Nanobody against an XRE family transcriptional regulator: a step-by-step design log

A tyrosine on the target's helical surface was the most distinctive feature of this site, because two of the nanobody's loops, CDR2 and CDR3, both rested on it. Around it lay a mixed surface: a few hydrophobic side chains, an exposed phenylalanine, and many lysines. The target was an XRE family transcriptional regulator from Haemophilus parahaemolyticus, a family whose members typically bind DNA through a helix-turn-helix domain. Every structure and every outcome below was computed; none was measured in the laboratory.

Target sequence: MDNLKPNAKEFYNPSPEYISGLIAIIQNKTGFSLAKIDYMLGLSRGTLRNYMRDPQTDERYRPHPYTVQFTLEELIKNLQAEKSE

Starting nanobody sequence: QVQLVESGGGSVQAGGSLRLSCAASGQPLSEMITGWFRQAPGKEREGVAALHSQIGITYYADSVKGRFTVSLDNAKNTVYLQMNSLKPEDTALYYCAATTDVTSGVFSLGIYDYWGQGTQVTVSA

This is the structural model for those sequences.
């Protein structure tokens, strides 16, 4: 039970560097634009970009919710599984 | 199937340095998270350092920050733990571990699918 996901208390990482890394992996594997990924997640256009901004210098920055982090992590795992087939 | 083999352990006096190696076969570590863990007698296994190779983020326990460095040699499929300014408190059996999970919870033991057998590090006063 300790490793059951989703589990925000255990696994949430609000770092813009972390979610930017996840998005980069997805874009590298798929060629998708950021807007395409927003759409796939049911997010308003520009939402993922705001999660990646510099929190000290850009007032548009918003920390990502764990639900978005988890969805991106699971998407990457799905992409990995498709390659193994 | 990934197999991990640690090496480079040994005995050293306080203030010294050692470099541990974790050679992997079966899958590229560049596609994985690799963690270094240690277990001293009478203590629980604890995370020391980790590398999330796909993102390029490294993680360190507070007790080793500034002294230990984790790195990857893609050509040799080997992860290193450079240990400088060693202290007697660093004495432990050191384990290499790896996973294909996608997470920043890199010090959770349960995420790791593959473990080495460990290499002993002994630091004398």
């Amino acid at each position: 039970m300790d490793n059951l996901k989703p589990n925000a208390k255990e696994f949430y990482n609000p770092s813009p560097e972390y979610i930017s890394g996840l998005i980069a992996i997805i874009q590298n594997k798929t060629g998708f634009s950021l807007a395409k990924i927003d759409y796939m997640l049911g997010l308003s256009r520009g939402t993922l970009r705001n999660y990646m901004r510099d929190p000290q210098t850009d007032e548009r920055y918003r920390p990502h919710p764990y639900t978005v982090q988890f969805t991106l992590e699971e998407l990457i795992k799905n992409l990995q599984a498709e390659k193994s087939e | 199937q990934v197999q991990l083999v640690e090496s480079g352990g040994g005995s050293v006096q306080a203030g010294g340095s050692l470099r541990l190696s974790c050679a992997a076969s079966g899958q590229p570590l560049s596609e994985m998270i690799t963690g270094w863990f240690r277990q001293a007698p009478g203590k629980e296994r604890e995370g020391v350092a980790a590398l999330h190779s796909q993102i390029g983020i490294t993680y360190y326990a507070d007790s080793v920050k500034g002294r230990f460095t984790v790195s990857l040699d893609n050509a040799k499929n080997t992860v290193y733990l450079q240990m400088n300014s060693l202290k007697p408190e660093d004495t432990a059996l050191y384990y290499c571990a790896a996973t294909t999970d996608v997470t920043s919870g890199v010090f959770s033991l349960g995420i790791y699918d593959y473990w080495g057998q460990g290499t002993q590090v002994t630091v004398s006063a």

The tyrosine is the target's Tyr18. Binder residues are numbered straight along the chain, not by an antibody scheme. Each step was compared with the working design, meaning the best one so far.

Step one combined two replacements, Ile55Leu in CDR2 and Asp101Ala in CDR3, and the pair was predicted to be damaging. Leu55 kept all of isoleucine's contacts, with the target's Tyr18, Gly21, Leu22 and Ile25. Asp101 had formed salt bridges with the target's Lys5 and Lys77, and Ala101 touched nothing steadily. The lost negative charge is the likelier cause, though the two were not tested apart. The working design stayed as it was.

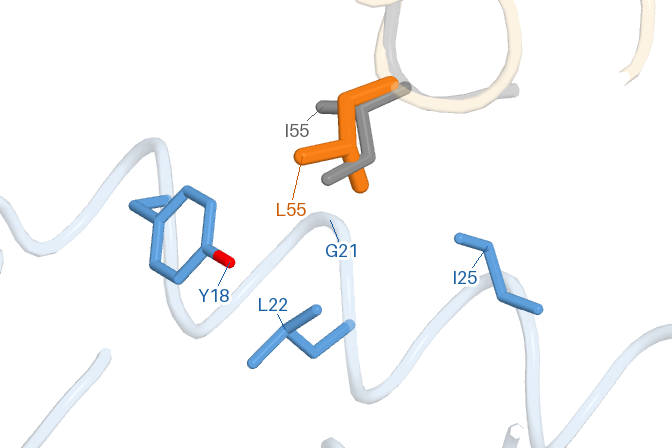
Close-up of Ile55Leu, with the old side chain in gray, the new one in orange and the target's Tyr18, Gly21, Leu22 and Ile25 in blue. Here and below, any dashes link polar atoms that lie close in one sampled model; the discussion ignores those that don't recur across predictions.

Step two made one replacement in CDR3, Ser108Leu. It was predicted to be advantageous. Ser108 had hydrogen-bonded to the target's Asn3; Leu108 gave that up and lay against the target's Phe11 instead. A hydrophobic side chain probably suits that aromatic ring better than a small polar one. Leu108 was carried forward.

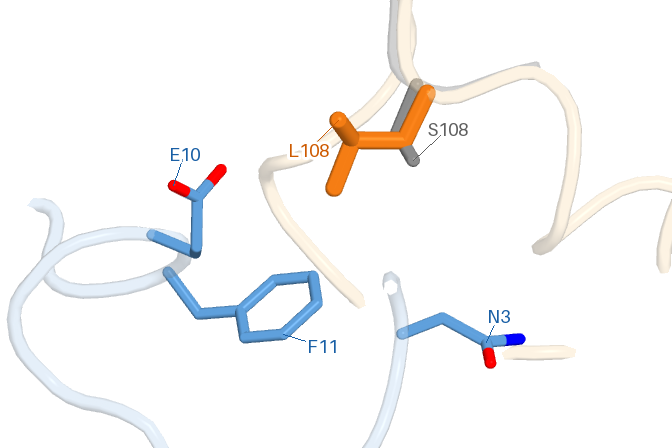
Close-up of Ser108Leu, with the target's Asn3, Glu10 and Phe11.

Step three tried Gly105Val, also in CDR3, and this replacement was predicted to be strongly damaging. Gly105 had made only slight contact with the target's Phe11. The variant could not be placed reliably on the target, so there were no new contacts to compare and the cause stayed open. Gly105 was kept.

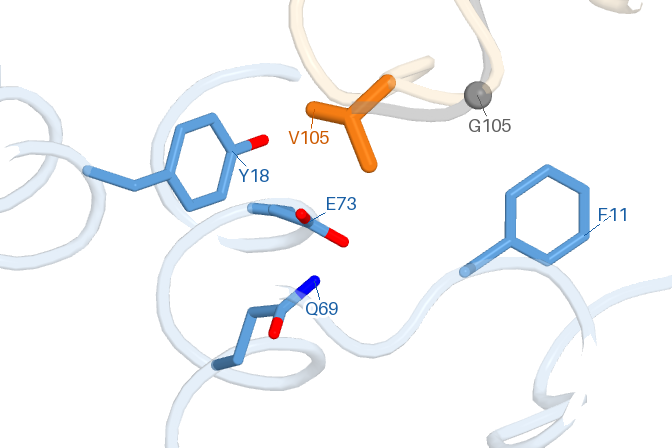
Close-up of Gly105Val, the variant laid onto the earlier design's pose, with the target's Phe11, Tyr18, Gln69 and Glu73.

In step four, Asp101Trp and Val102Ser changed two neighbours in CDR3, together predicted to be strongly damaging. Before, Asp101 paired with the target's Lys5 and Lys77, while Val102 lay against its Glu73, Ile76 and Lys77. Afterwards neither new residue had a dependable position. Tryptophan carries no charge to offer the lysines, which may have contributed, but the share of each replacement is unknown. Neither was kept.

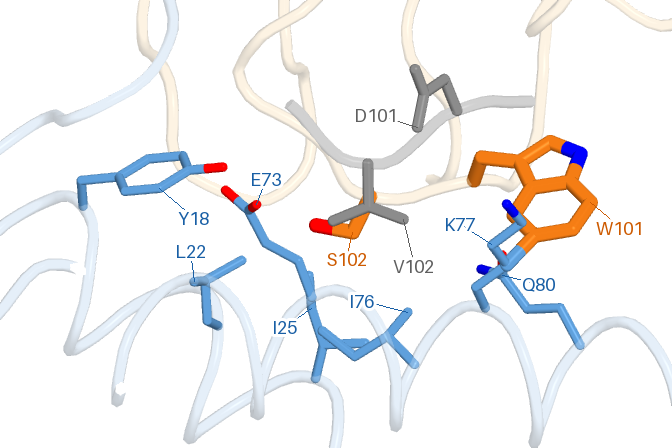
Close-up of Val102Ser and Asp101Trp, with the target's Tyr18, Leu22, Ile25, Glu73, Ile76, Lys77 and Gln80.

Step five paired Glu31Thr in CDR1 with Ile57His in CDR2, and the combination was predicted to be damaging. At position 31, both glutamate and threonine only grazed the target's Gln80. Ile57 had rested on the target's Glu17 and Tyr18, whereas His57 kept just a slight touch on Glu17. The binder's Ser104 also moved its side-chain hydrogen bond from the backbone of Phe11 to Asn13. Losing hydrophobic contact with Tyr18 may explain the result, though the replacements were not separated. The working design was unchanged.

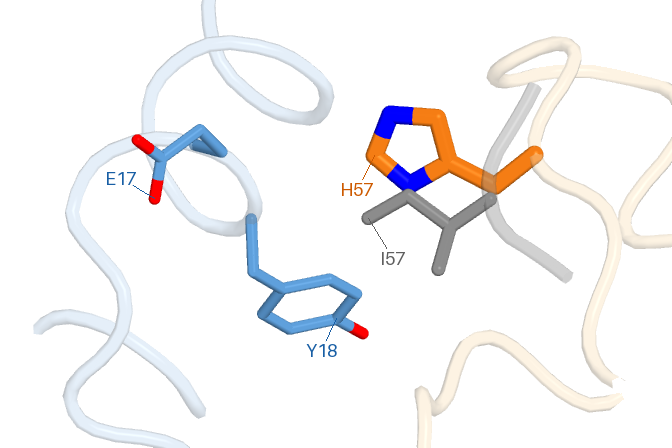
Close-up of Ile57His, with the target's Glu17 and Tyr18.

Step six brought back Gly105Val, this time with Gly110Ser, both in CDR3. Together they were predicted to be advantageous. Val105 now lay against the target's Phe11. At position 110, glycine's backbone had hydrogen-bonded to the target's Asn3, and serine also hydrogen-bonded to that residue. Ser104 again shifted its bond from the backbone of Phe11 to Asn13. Since Gly105Val alone had fared so badly, its benefit appears to depend on Ser110, although the contacts do not show how. Both replacements joined the working design.

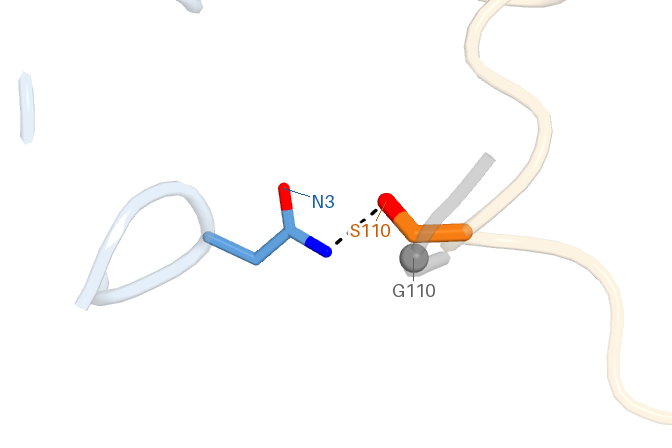
Close-up of Gly110Ser, with the target's Asn3.

Step seven joined Gln54Glu in CDR2 to Val102Pro in CDR3, a pair predicted to be damaging. Gln54 had touched the target's Ile25 and hydrogen-bonded to its Gln80; Glu54 kept Ile25 and formed a salt bridge with Lys29. Pro102 held the same neighbours as valine, the target's Glu73, Ile76 and Lys77, and the backbone of the binder's Thr100 gained a hydrogen bond to Gln80. Nothing in these contacts accounts for the loss. Both replacements were dropped.

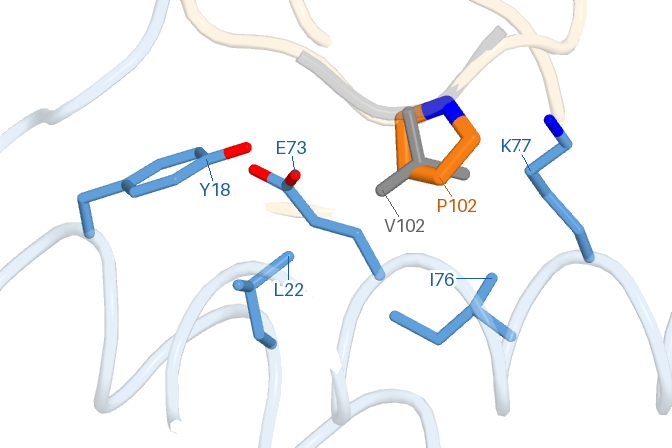
Close-up of Val102Pro, with the target's Tyr18, Leu22, Glu73, Ile76 and Lys77.

Step eight combined Ile55Phe in CDR2 with Ser110Gly in CDR3, predicted to be strongly damaging as a pair. Ile55 had rested on the target's Tyr18, Gly21, Leu22 and Ile25, and Ser110 had hydrogen-bonded to Asn3; the variant had no reliable placement. Returning glycine to position 110 recreated the Val105 and Gly110 combination that failed in step three, so this result says little about Phe55. The working design kept Ile55 and Ser110.

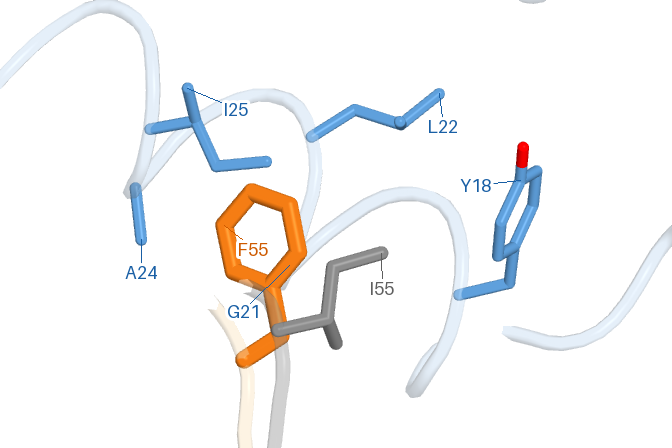
Close-up of Ile55Phe, the variant laid onto the earlier design's pose, with the target's Tyr18, Gly21, Leu22, Ala24 and Ile25.

Step nine reversed two earlier changes in CDR3, Val105Gly and Leu108Ser, and was predicted to be damaging. Val105 and Leu108 had both lain against the target's Phe11. Gly105 only brushed it, and Ser108 had no steady contact at all. The likely reason is that Phe11 lost its hydrophobic cover. Val105 and Leu108 stayed.

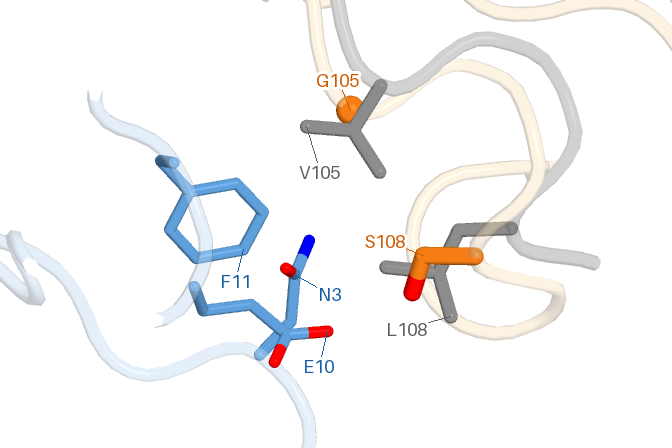
Close-up of Leu108Ser and Val105Gly, with the target's Asn3, Glu10 and Phe11.

Step ten tested a single CDR3 replacement, Thr103Leu, predicted to be strongly damaging. Threonine and leucine alike made only light contact with the target's Lys5, Phe11, Tyr18 and Glu73. The recorded difference was next door, where the backbone of the binder's Ser104 lost its hydrogen bond to Tyr18. That loss may be part of the reason, but hardly seems enough for so large an effect. Thr103 was retained.

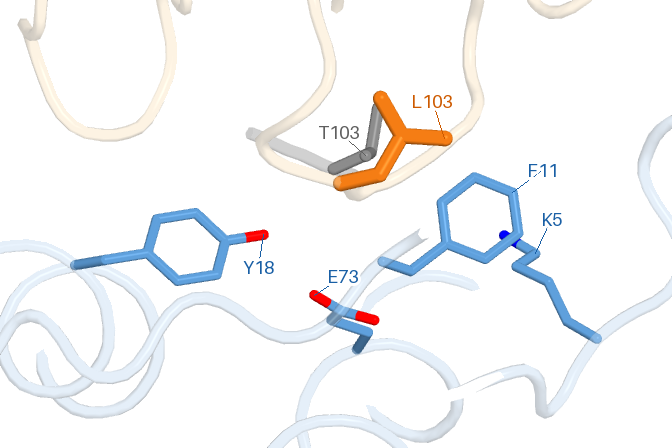
Close-up of Thr103Leu, with the target's Lys5, Phe11, Tyr18 and Glu73.

Step eleven introduced two arginines, Gln54Arg in CDR2 and Leu108Arg in CDR3; together they were predicted to be strongly damaging. Gln54 had touched the target's Ile25 and hydrogen-bonded to Gln80, and Leu108 had covered Phe11. Neither arginine could be placed with confidence. Added positive charge probably suits a lysine-rich surface poorly, though the two were not tested apart. Both were rejected.

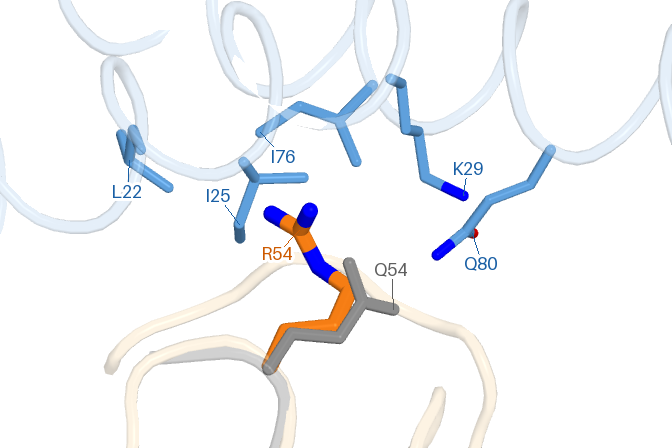
Close-up of Gln54Arg, the variant laid onto the earlier design's pose, with the target's Leu22, Ile25, Lys29, Ile76 and Gln80.

Step twelve made Val102Pro alone, and it was predicted to be strongly damaging. Proline again kept valine's contacts with the target's Glu73, Ile76 and Lys77. Thr100 gained its backbone hydrogen bond to Gln80, while Gln54 lost its own bond to that residue. Proline's rigidity may have strained the loop, which the contacts would not reveal. The same replacement did less harm in step seven, alongside Glu54. Val102 remained.

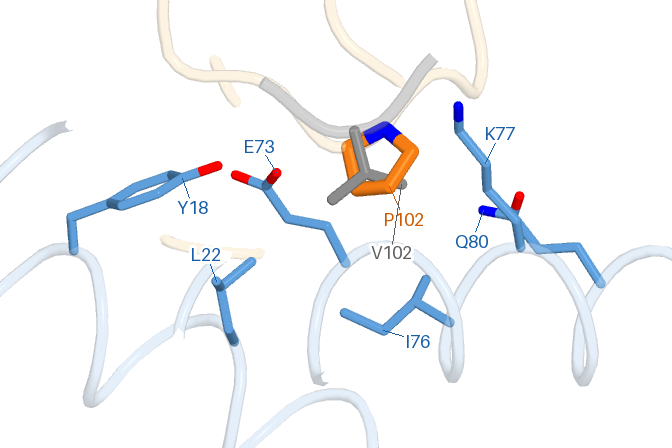
Close-up of Val102Pro, with the target's Tyr18, Leu22, Glu73, Ile76, Lys77 and Gln80.

Step thirteen paired Glu31Asp in CDR1 with Thr103Tyr in CDR3, a combination predicted to be strongly damaging. Glu31 had formed a salt bridge with the target's Lys83; Asp31 switched to Lys29 and touched Gln80. Tyr103 gained contact with Asn3, Lys5 and Phe11, but Val102 lost Lys77, and the Ser104 side chain exchanged Asn13 for the backbone of Phe11. Tyrosine's bulk may have disturbed its neighbours, though the blame cannot be divided. The working design did not change.

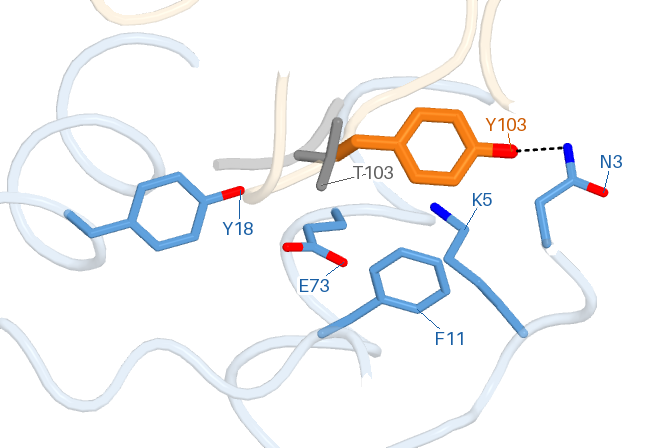
Close-up of Thr103Tyr, with the target's Asn3, Lys5, Phe11, Tyr18 and Glu73.

Step fourteen put Val102Asn beside Thr103Leu in CDR3, and the two were predicted to be strongly damaging. Val102 had rested on the target's Glu73, Ile76 and Lys77, with Thr103 only lightly engaged; neither replacement had a trustworthy position. Thr103Leu had already done large harm alone, so Asn102 cannot be judged here. Neither was adopted.

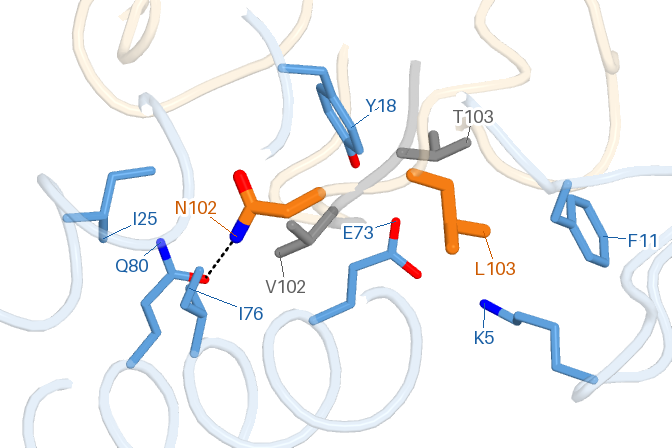
Close-up of Val102Asn and Thr103Leu, with the target's Lys5, Phe11, Tyr18, Ile25, Glu73, Ile76 and Gln80.

Step fifteen combined Ile55Leu in CDR2 with Leu108Pro in CDR3, predicted to be damaging together. Leu55 kept the target's Tyr18, Gly21 and Ile25 but lost Leu22, while Pro108 lost Phe11. Elsewhere, Glu31 lost its salt bridge with Lys83 and Ile57 its contact with Glu17. Uncovering Phe11 may have mattered, as in step nine, but several contacts changed at once. Ile55 and Leu108 were kept.

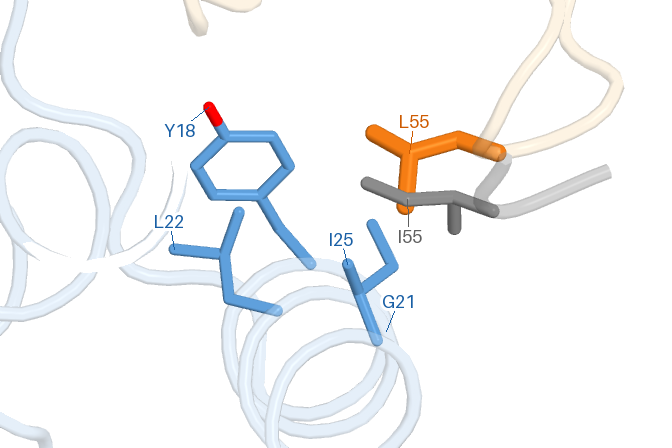
Close-up of Ile55Leu, with the target's Tyr18, Gly21, Leu22 and Ile25.

Step sixteen made His52Phe and Gln54Glu, both in CDR2, and the pair was predicted to be advantageous. His52 had no steady contact, whereas Phe52 rested on the target's Tyr18 and Ile25. Glu54 stayed against Ile25 and exchanged its hydrogen bond to Gln80 for a salt bridge with Lys29. Added hydrophobic contact and a matched charge are plausible reasons, but their shares are unknown. Both entered the working design.

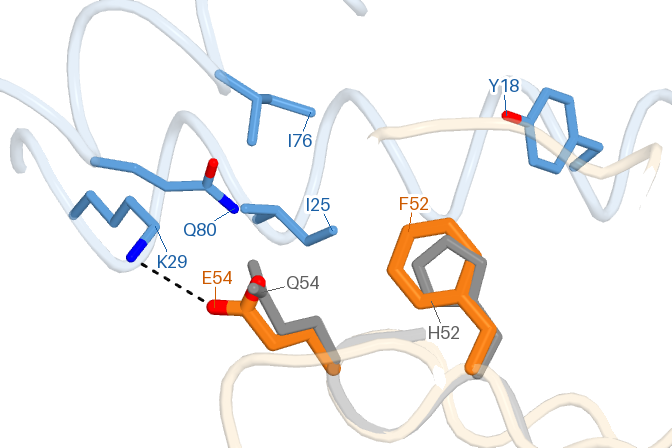
Close-up of Gln54Glu and His52Phe, with the target's Tyr18, Ile25, Lys29, Ile76 and Gln80.

That working design was the overall best, predicted to be far better than the start. It carried His52Phe, Gln54Glu, Gly105Val, Ser108Leu and Gly110Ser.

Final nanobody sequence: QVQLVESGGGSVQAGGSLRLSCAASGQPLSEMITGWFRQAPGKEREGVAALFSEIGITYYADSVKGRFTVSLDNAKNTVYLQMNSLKPEDTALYYCAATTDVTSVVFLLSIYDYWGQGTQVTVSA

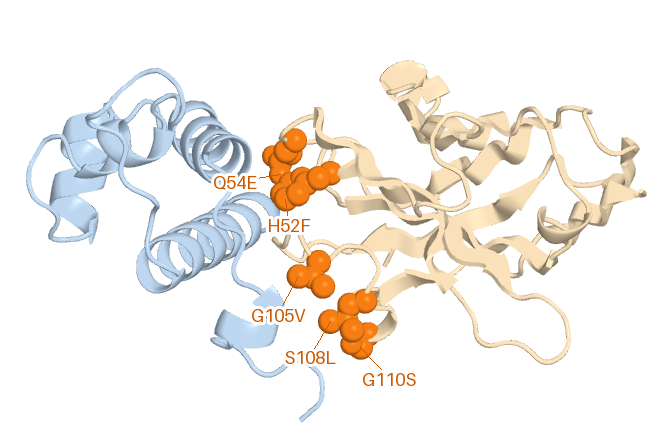
The whole final complex, with the target in pale blue, the binder in pale orange and the side chains that differ from the start as orange spheres.

Taken together, the predictions favored a binder that covers the target's hydrophobic patches and meets its lysines with acids. Phe11 called for hydrophobic side chains: Leu108 improved on serine by itself, while Val105 helped only alongside Ser110, which also bonded to Asn3. Around Tyr18 and Ile25, the best design used Phe52, Ile55 and Ile57, although none of these positions was tested alone. Acids suited the lysines, with Asp101 facing Lys5 and Lys77, Glu54 facing Lys29, and Glu31 facing Lys83; the evidence for each came from combined replacements. Arginine at 54 or 108 is best avoided, with the same caution. Val102 should stay, since proline was harmful alone, while serine and asparagine failed only in company. Thr103 should stay too: leucine there did large harm even though its direct contacts barely changed. Ser104, which bonded to Asn13 and Tyr18, was never replaced, so keeping it is the cautious choice.